# Reading a minibinder interface on enoyl-CoA hydratase

Target, an enoyl-CoA hydratase from leotiomyceta: MSVTVKYRGRIAIITLNVPAKLNALTSEGYFLLADCMRKVANDPEIVVTALTGRGRLFSAGADIQRTGNRNTDGQPSTPPIQQEAPPMQSAPFRQTQLRNLAHIIEVTEAFYTHPKLLVTALNGPCVGLSAALVAYSDFIYAMPHVYLFCPFTSLGITAEGGSTALFSRRMGFKFAAEALLMSKRIQCEELVRCGFINEVFDTGKDADQFLDRVLVEVETRLFSKLNPSSMLHVKALMRKPEIPLFASQTVEETLGVVDSLARAAKTADRVKEGKKGARL

Starting binder, 67 residues: NKKKEELEKFKEEIKKKIIELAREYRRAYKKVKKNGDKEAKKLLEALEDALVELMEIYFDVEKEIRK

Predicted complex (target, then binder):
């Protein structure tokens, strides 16, 4: 399973489990992630959802190349626009874009409406849609080598996951602009300084020990002194005014991605039509 | 002006409807993946058609606003 759930008392641990692809998720993978989030959301025994990745990265984002052509840090080797897209009005193109539209909107909604405390253990760099989803966490703990990277503009697409509204709220306008407009990697030290990361735990590249340390932090800080029902009610009130904004931005961002891909397909069609006309 | 305000309001309504259809799409998709439900397959096809229409209307409205 590309996404797994394990239970430890009042904690559900959701793990991205495609380490061979640096936890790059297909649309199916994001559907499974949303399903896990909603399953945990409906479990009355759970107070905290812990989210982590297996292996070197938290996630390389959406799997836009099924052959696994990525550099060692999870960046795509080629932009998705360079690949030949089917004609925009063809059934294969429409089916692909509709699946992506529905799954992206649904996984993002699963995150911004999640009723449990969401704690992310960033075992490594987080990229693209997965970085945006992480930013909905109530608490983020990280290993020292973490960075955030959103290559949206370098890939010629808009943004994903409601990040156009979410990132400035989470990291301030400056770092949000660097991440989303420049596609700049925001390093772990900067993420701590701007308040994106709550704390760094250095376990010497031992991701299992790192996760255990985060779970101890949850037990010590959240369960020992605090009322769970009160924490969840306060979270719900904190999120309530933001939900309409994230819903709107998720739709606009996703439609922008579809529009970018449609323009790429239109350009390819014009090149083919021009060649036919020239060879009469 | 009042025409652009009406188009912006319509755009907001389209976005709300897209979200509603995406929720229905997820539910139908789950049924198809679980057991190959024939009624859910029909619903997915209808939702795909509706989403295409809304997406095209959204882009047409966006174009009109930018004029």
């Amino acid at each position: 399973m590309s996404v797994t759930v394990k239970y430890r008392g009042r904690i559900a641990i959701i793990t991205l489990n495609v380490p061979a692809k640096l936890n790059a998720l297909t649309s199916e993978g994001y559907f499974l992630l949303a399903d896990c989030m909603r399953k945990v959301a409906n479990d009355p025994e759970i107070v905290v959802t812990a989210l982590t990745g297996r292996g070197r990265l938290f996630s390389a984002g959406a799997d836009i190349q099924r052959t696994g052509n990525r550099n060692t840090d999870g960046q795509p080797s080629t932009p998705p626009i360079q690949q030949e897209a089917p004609p925009m009005q063809s059934a294969p193109f429409r089916q692909t874009q509709l699946r992506n539209l529905a799954h992206i909107i649904e996984v993002t909604e699963a995150f911004y409406t999640h009723p449990k405390l969401l704690v992310t253990a960033l075992n490594g760099p987080c990229v693209g849609l997965s970085a945006a989803l992480v930013a909905y966490s109530d608490f983020i703990y990280a290993m020292p080598h973490v960075y955030l990277f959103c290559p949206f503009t370098s890939l010629g697409i808009t943004a994903e996951g409601g990040s156009t509204a979410l990132f400035s709220r989470r990291m301030g306008f400056k770092f949000a602009a660097e991440a989303l407009l420049m596609s700049k990697r925001i390093q772990c030290e900067e993420l701590v300084r701007c308040g994106f990361i709550n704390e760094v735990f250095d376990t010497g590249k031992d991701a299992d020990q790192f996760l255990d340390r985060v779970l101890v932090e949850v037990e010590t800080r959240l369960f020992s002194k605090l009322n769970p029902s009160s924490m969840l009610h306060v979270k719900a009130l904190m999120r309530k005014p933001e939900i309409p904004l994230f819903a709107s931005q998720t739709v606009e961002e996703t439609l922008g991605v579809v529009d970018s891909l449609a323009r790429a397909a239109k350009t390819a069609d014009r090149v083919k039509e021009g060649k036919k006309g020239a060879r009469l | 002006n009042k025409k652009k305000e009406e188009l912006e309001k319509f755009k907001e309504e389209i976005k709300k409807k897209i979200i509603e259809l995406a929720r229905e799409y997820r539910r139908a998709y789950k049924k198809v993946k679980k057991n190959g439900d024939k009624e859910a397959k029909k619903l997915l096809e209808a939702l795909e058609d509706a989403l295409v229409e809304l997406m095209e209307i959204y882009f047409d409205v966006e174009k009109e606003i930018r004029k």

Two binder helices lie against a helical site on the target. There, nonpolar Phe31, Leu98, Ala102, Ile105, Val251 and Leu255 sit among charged residues, including Asp35, Arg38, Glu106, Glu109 and Glu252. All structures and binding outcomes here are computed, with nothing measured in a laboratory.

Each trial mutates the baseline, the best design so far. Mutated residues are the binder's, and their contact partners are the target's. Because mutations come in groups, explanations are inferences.

## Charged edges and the nonpolar centre

Problem 1. Lys11 forms a salt bridge with Glu252, Lys30 forms one with Asp35, and Glu48 touches Leu98. What follows from K11H, K30R and E48L?

Solution. The modelled interface deteriorates sharply, and the baseline stays. Arg30 bridges Asp35 and Glu106 but nears Arg38, while Leu48 meets Gln95 and Leu98. His11 has no steady partner, and binder Arg26 loses Asp35. Losing Lys11's charge pairing may contribute.

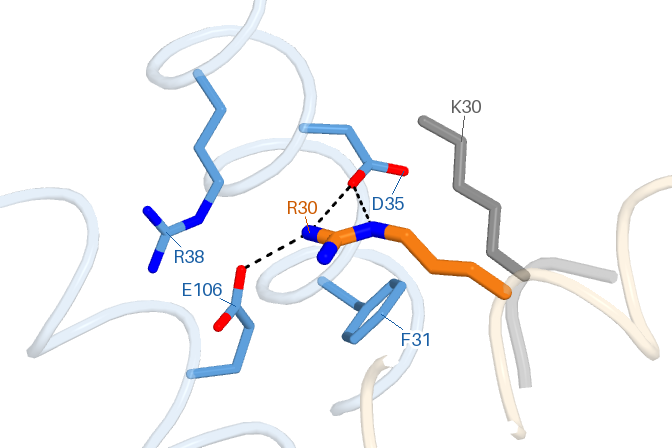
K30R beside target Phe31, Asp35, Arg38 and Glu106, with the old side chain gray, the new one orange and the target's residues blue. These views use one predicted model apiece and draw its polar contacts as dashes; only those that persist from model to model count as bonds in the text.

Problem 2. Glu12 lies near Glu252, Leu51 touches Leu98, Met55 contacts Leu255 and Val258, and Phe59 meets Leu255 and Asp259. What do E12Q, L51V, M55L and F59L do?

Solution. The modelled interface deteriorates, so none is kept. The binder shifts: Val51 retains Leu98, but Leu55 and Leu59 now meet Met88. Their departure from Leu255 may outweigh relieving Glu12's repulsion.

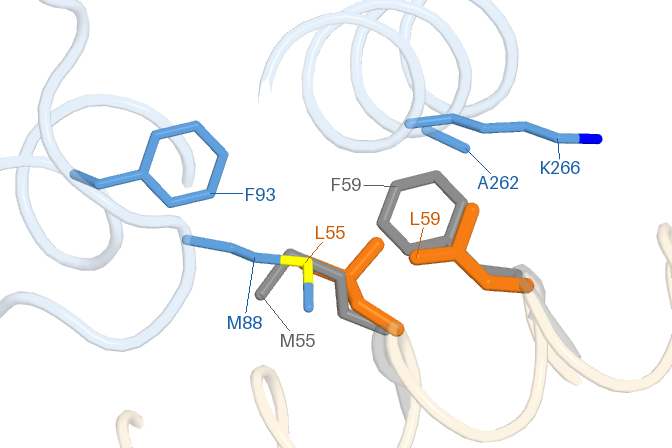
M55L and F59L, with the binders superimposed, near target Met88, Phe93, Ala262 and Lys266.

Problem 3. Tyr25 rests on Ala102, Glu48 on Leu98, and Phe59 on Leu255 and Asp259. How do Y25F, E48D and F59W fare?

Solution. The baseline holds, as the modelled interface deteriorates. Phe25 moves to Phe31, shorter Asp48 only grazes Leu98, and Trp59 trades Leu255 for Val258. Similar chemistry apparently does not guarantee a similar fit.

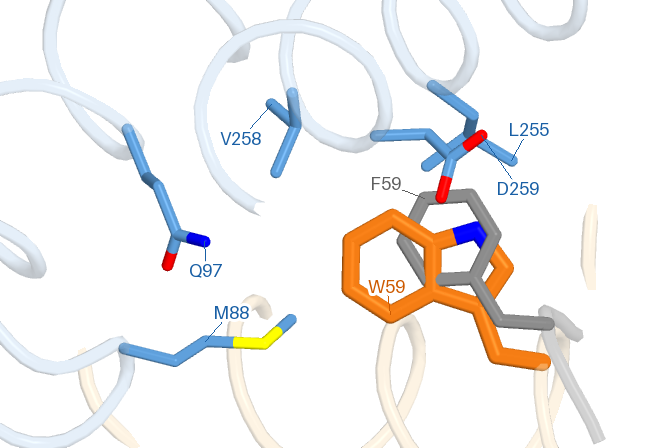
F59W with target Met88, Gln97, Leu255, Val258 and Asp259.

Problem 4. Lys11 and Tyr58 both engage Glu252, Tyr58 also touches Leu255, and Glu48 and Leu51 contact Leu98. What happens with K11Q, E48A, L51R and Y58F?

Solution. The modelled interface deteriorates severely, and the variant is dropped. It cannot be placed reliably, so its contacts are unknown. Removing the charge and hydroxyl that engage Glu252, or putting arginine against leucine, could be responsible.

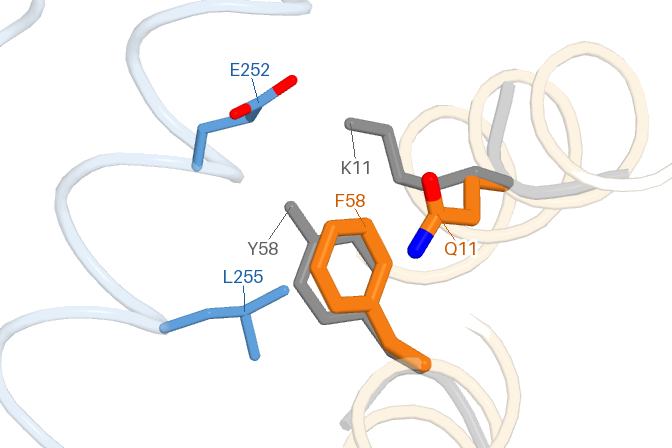
Y58F and K11Q, overlaid on the baseline pose, near target Glu252 and Leu255.

Problem 5. Ile18 touches Val251 and Leu255, Tyr25 meets Ala102, Leu51 meets Leu98, and Phe59 contacts Leu255 and Asp259. What comes of I18F, Y25H, L51K and F59Q?

Solution. A steep deterioration of the modelled interface leaves the baseline unchanged. No dependable pose emerges. Three mutations put more polar groups against nonpolar surfaces, plausibly a poor match.

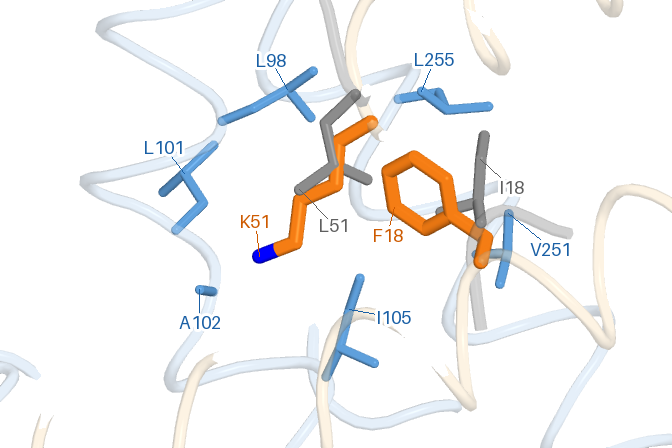
I18F and L51K among target Leu98, Leu101, Ala102, Ile105, Val251 and Leu255.

## The surface around target Glu106

Problem 6. Ala22 touches Ile105, Arg23 contacts Glu106 and bridges Glu109, and Met55 meets Leu255 and Val258. What is the effect of A22S, R23H and M55I?

Solution. The modelled interface improves, making this the baseline. Ser22 adds Ala102, His23 hydrogen-bonds to both glutamates, and Ile55 keeps Leu255. Binder Asp49 also gains a salt bridge to target Arg94. The added polar contacts may help, though no mutation is isolated.

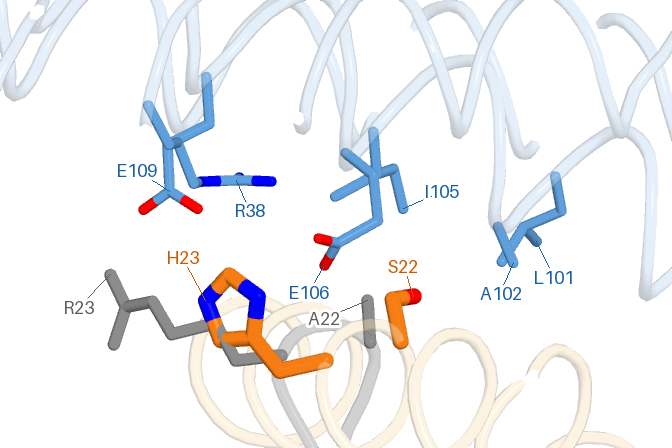
R23H and A22S with target Arg38, Leu101, Ala102, Ile105, Glu106 and Glu109.

Problem 7. Ser22 touches Ala102 and Ile105, and His23 bonds to Glu106 and Glu109. Arg26 lies against Phe31 and bridges Asp35 and Glu106, close to Arg38. What do S22A, H23R and R26G bring?

Solution. Here the modelled interface deteriorates greatly, and the baseline stands. Ala22 keeps only Ile105, Arg23 bridges Glu109 but nears Arg38, and Gly26 scarcely reaches Phe31. Glycine offers no side chain for packing and may loosen the helix.

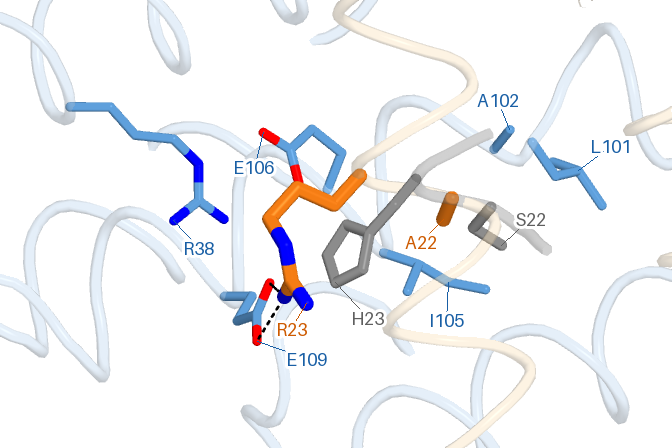
H23R and S22A with target Arg38, Leu101, Ala102, Ile105, Glu106 and Glu109.

Problem 8. Ile19 touches Ile105 and Val251, Arg26 spans Phe31, Asp35 and Glu106, Tyr29 meets Phe31 and Arg99, and Val52 meets Arg94. How do I19L, R26W, Y29R and V52H perform?

Solution. The set is discarded because the modelled interface deteriorates badly. Leu19 loses Ile105, while His52 keeps Arg94. Trp26 touches the same partners without salt bridges, and Arg29 pairs with Glu28 but approaches Arg99. Bulk at 26 and charge repulsion are possible costs.

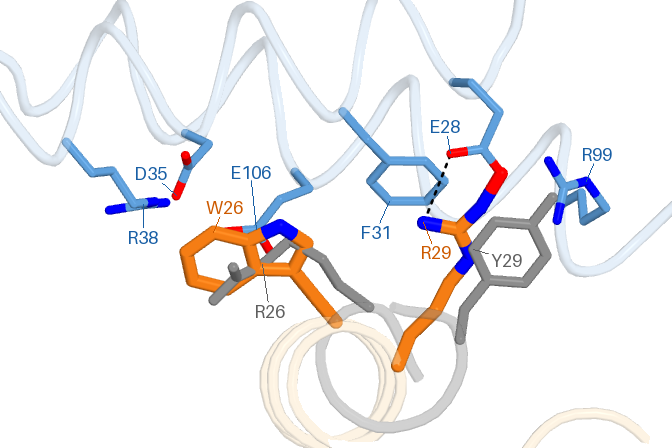
R26W and Y29R near target Glu28, Phe31, Asp35, Arg38, Arg99 and Glu106.

Problem 9. Arg26 again contacts Phe31, Asp35 and Glu106, Ile55 touches Leu255, and Glu56 touches Pro87. What results from R26F, I55L and E56N?

Solution. With no credible pose, the modelled interface deteriorates drastically, and the baseline remains. A rigid ring may fit poorly at 26, although Leu55 also appears in an earlier setback.

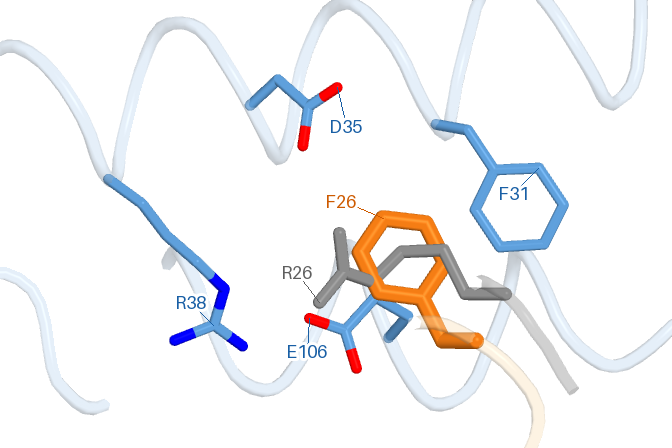
R26F with target Phe31, Asp35, Arg38 and Glu106.

Problem 10. Lys15 bonds to Ser248, touches Val251 and bridges Glu252, while Arg26 has its two salt bridges near Arg38. Phe10 and Asp60 lack steady partners. What about F10I, K15I, R26A and D60T?

Solution. The modelled interface improves, and all four are carried forward. Ile15 lies against Val251 and Glu252, Ala26 keeps Phe31 and Glu106, and binder Tyr58 regains a hydrogen bond to Glu252. Ile10 and Thr60 stay out of steady contact. The lost salt bridges thus seem dispensable here. Alanine may help by supporting the helix without repelling Arg38.

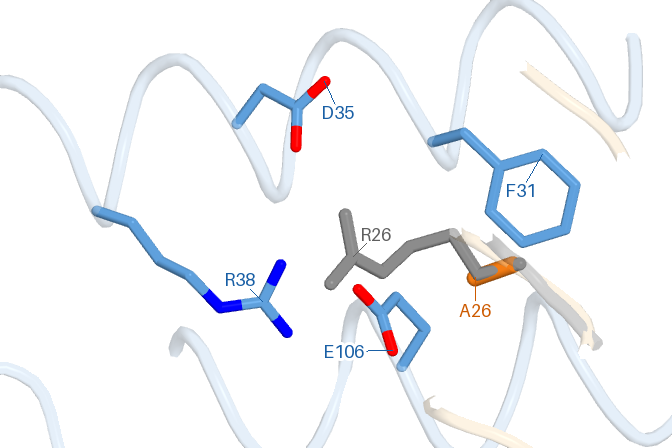
R26A with target Phe31, Asp35, Arg38 and Glu106.

## The patch from target Leu98 to Val251

Problem 11. Ile18 touches Val251, Lys33 bridges Glu28, and Glu48 contacts Leu98. What changes with I18V, K33S and E48K?

Solution. The modelled interface deteriorates markedly, so the baseline is retained. Val18 still meets Val251, but Ser33 hardly reaches Glu28, and Lys48 trades Leu98 for Gln95. Binder Ile19 also loses Ile105. Thinner packing and the missing salt bridge may both matter.

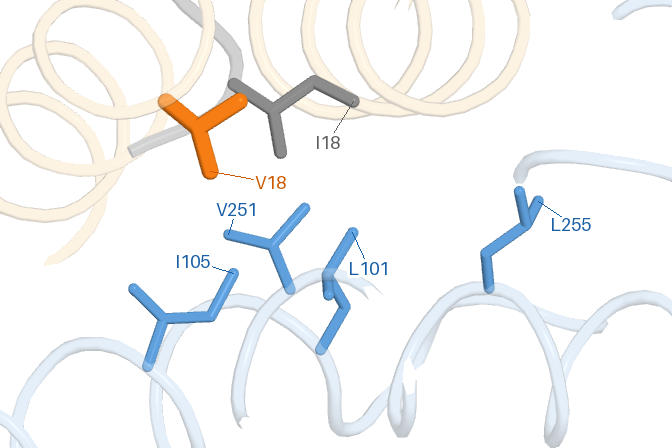
I18V with target Leu101, Ile105, Val251 and Leu255.

Problem 12. Lys11 bridges Glu252, Ile19 contacts Ile105, Ala247 and Val251, and Tyr25 meets Arg99 and Ala102. Where do K11N, I19T and Y25F lead?

Solution. None is adopted, since the modelled interface deteriorates. Phe25 adds Leu98, but Asn11 has no steady contact and Thr19 merely brushes Ile105 and Val251. Threonine is probably too small and polar for this patch.

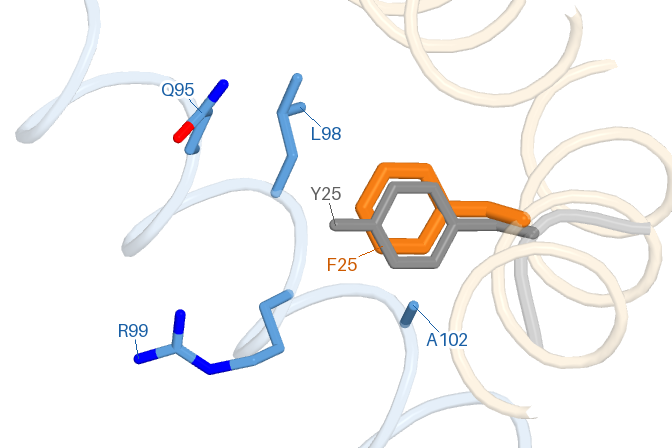
Y25F with target Gln95, Leu98, Arg99 and Ala102.

Problem 13. Tyr25 touches Arg99 and Ala102, Glu48 meets Leu98, and Tyr58 bonds to Glu252 while touching Leu255. How do Y25R, E48S and Y58I turn out?

Solution. The modelled interface deteriorates heavily, and the baseline persists. The pose is too uncertain to read contacts from. Arg25 might repel Arg99, and Ile58 has no hydroxyl to offer Glu252.

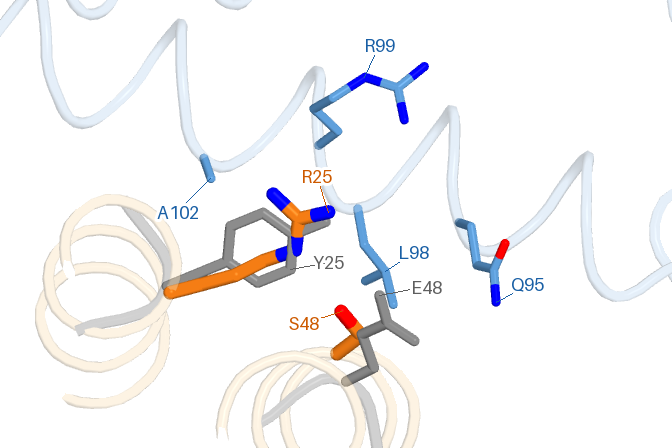
Y25R and E48S, overlaid on the baseline pose, near target Gln95, Leu98, Arg99 and Ala102.

Problem 14. Ile18 touches Val251, Ser22 meets Ala102 and Ile105, and His23 bonds to Glu106 and Glu109. What follows from I18M, S22A and H23R?

Solution. This becomes the baseline, as the modelled interface improves. Met18 reaches Leu101, Val251 and Leu255, suggesting that a long, flexible side chain suits this patch. Ala22 keeps both partners, and Arg23 bridges Glu109 despite nearby Arg38. These two reversions also appear in trial 7, which casts further suspicion on glycine there.

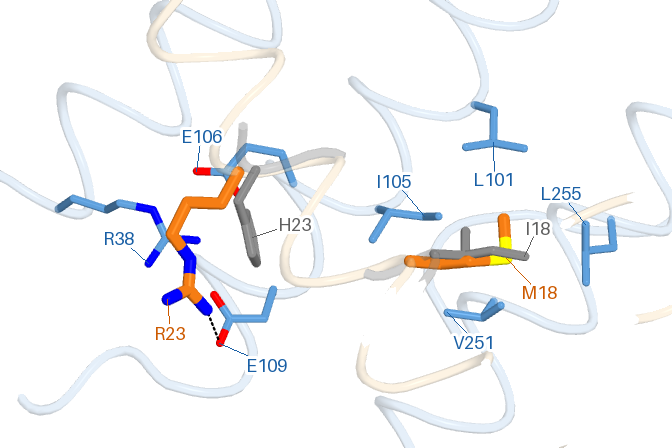
H23R and I18M with target Arg38, Leu101, Ile105, Glu106, Glu109, Val251 and Leu255.

Problem 15. Ala22 touches Ala102 and Ile105, Lys30 bridges Asp35 near Lys39, and Glu48 meets Gln95 and Leu98. What do A22Y, K30N and E48L do?

Solution. The modelled interface deteriorates sharply, and the baseline is kept. Tyr22 adds Val251 and a hydrogen bond to Leu98's backbone, Asn30 trades Asp35 for Phe31, and Leu48 keeps both partners. Binder Met18, Ile19 and Arg23 each lose a contact, so tyrosine may wedge the surfaces apart.

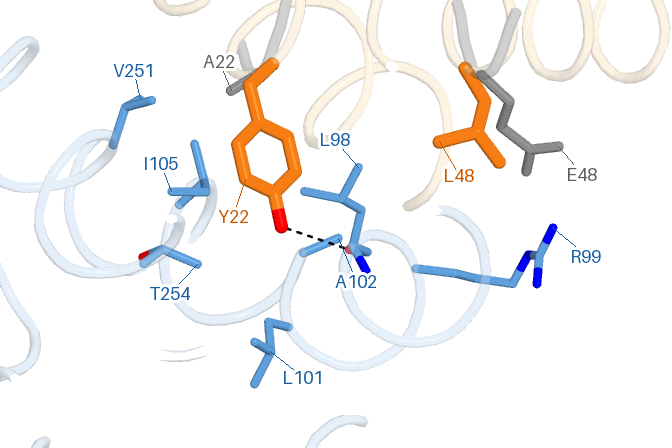
A22Y and E48L, with the binders superimposed, near target Leu98, Arg99, Leu101, Ala102, Ile105, Val251 and Thr254.

## The whole interface

The best design comes from trial 14 and carries F10I, K15I, I18M, R26A, M55I and D60T. Its modelled interface is confidently placed and improves greatly on the start.

Final binder: NKKKEELEKIKEEIIKKMIELAREYARAYKKVKKNGDKEAKKLLEALEDALVELIEIYFTVEKEIRK

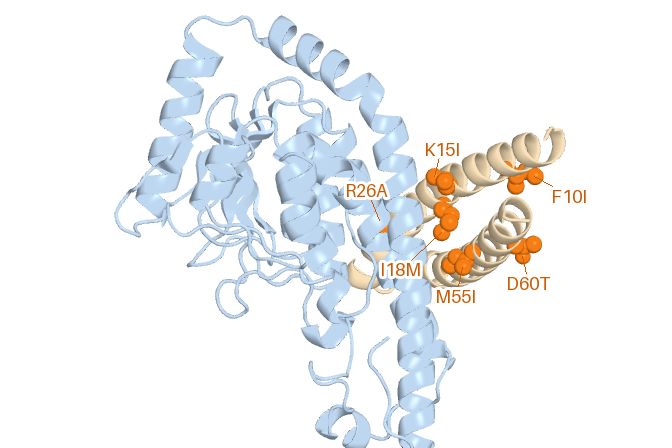
The final complex, with the target pale blue, the binder pale orange and side chains that differ from the start as orange spheres.

The predictions favor nonpolar binder residues at 15, 18, 19 and 55, covering target Leu101, Ile105, Val251 and Leu255. They favor small side chains at binder positions 22 and 26, and aromatics at 25, 29, 58 and 59. Around the edge, binder Lys11 and Tyr58 engage target Glu252, Arg23 pairs with target Glu109, and Lys30 with target Asp35. Every variant replacing binder Lys11, Tyr25, Glu48 or Leu51 is predicted to be worse, though none tests those changes alone.

With the same caution, the predictions favor avoiding large rings at binder positions 18, 22 and 26, glycine at 26, a small polar residue at 19, and positive charge facing target Leu98 or Arg99.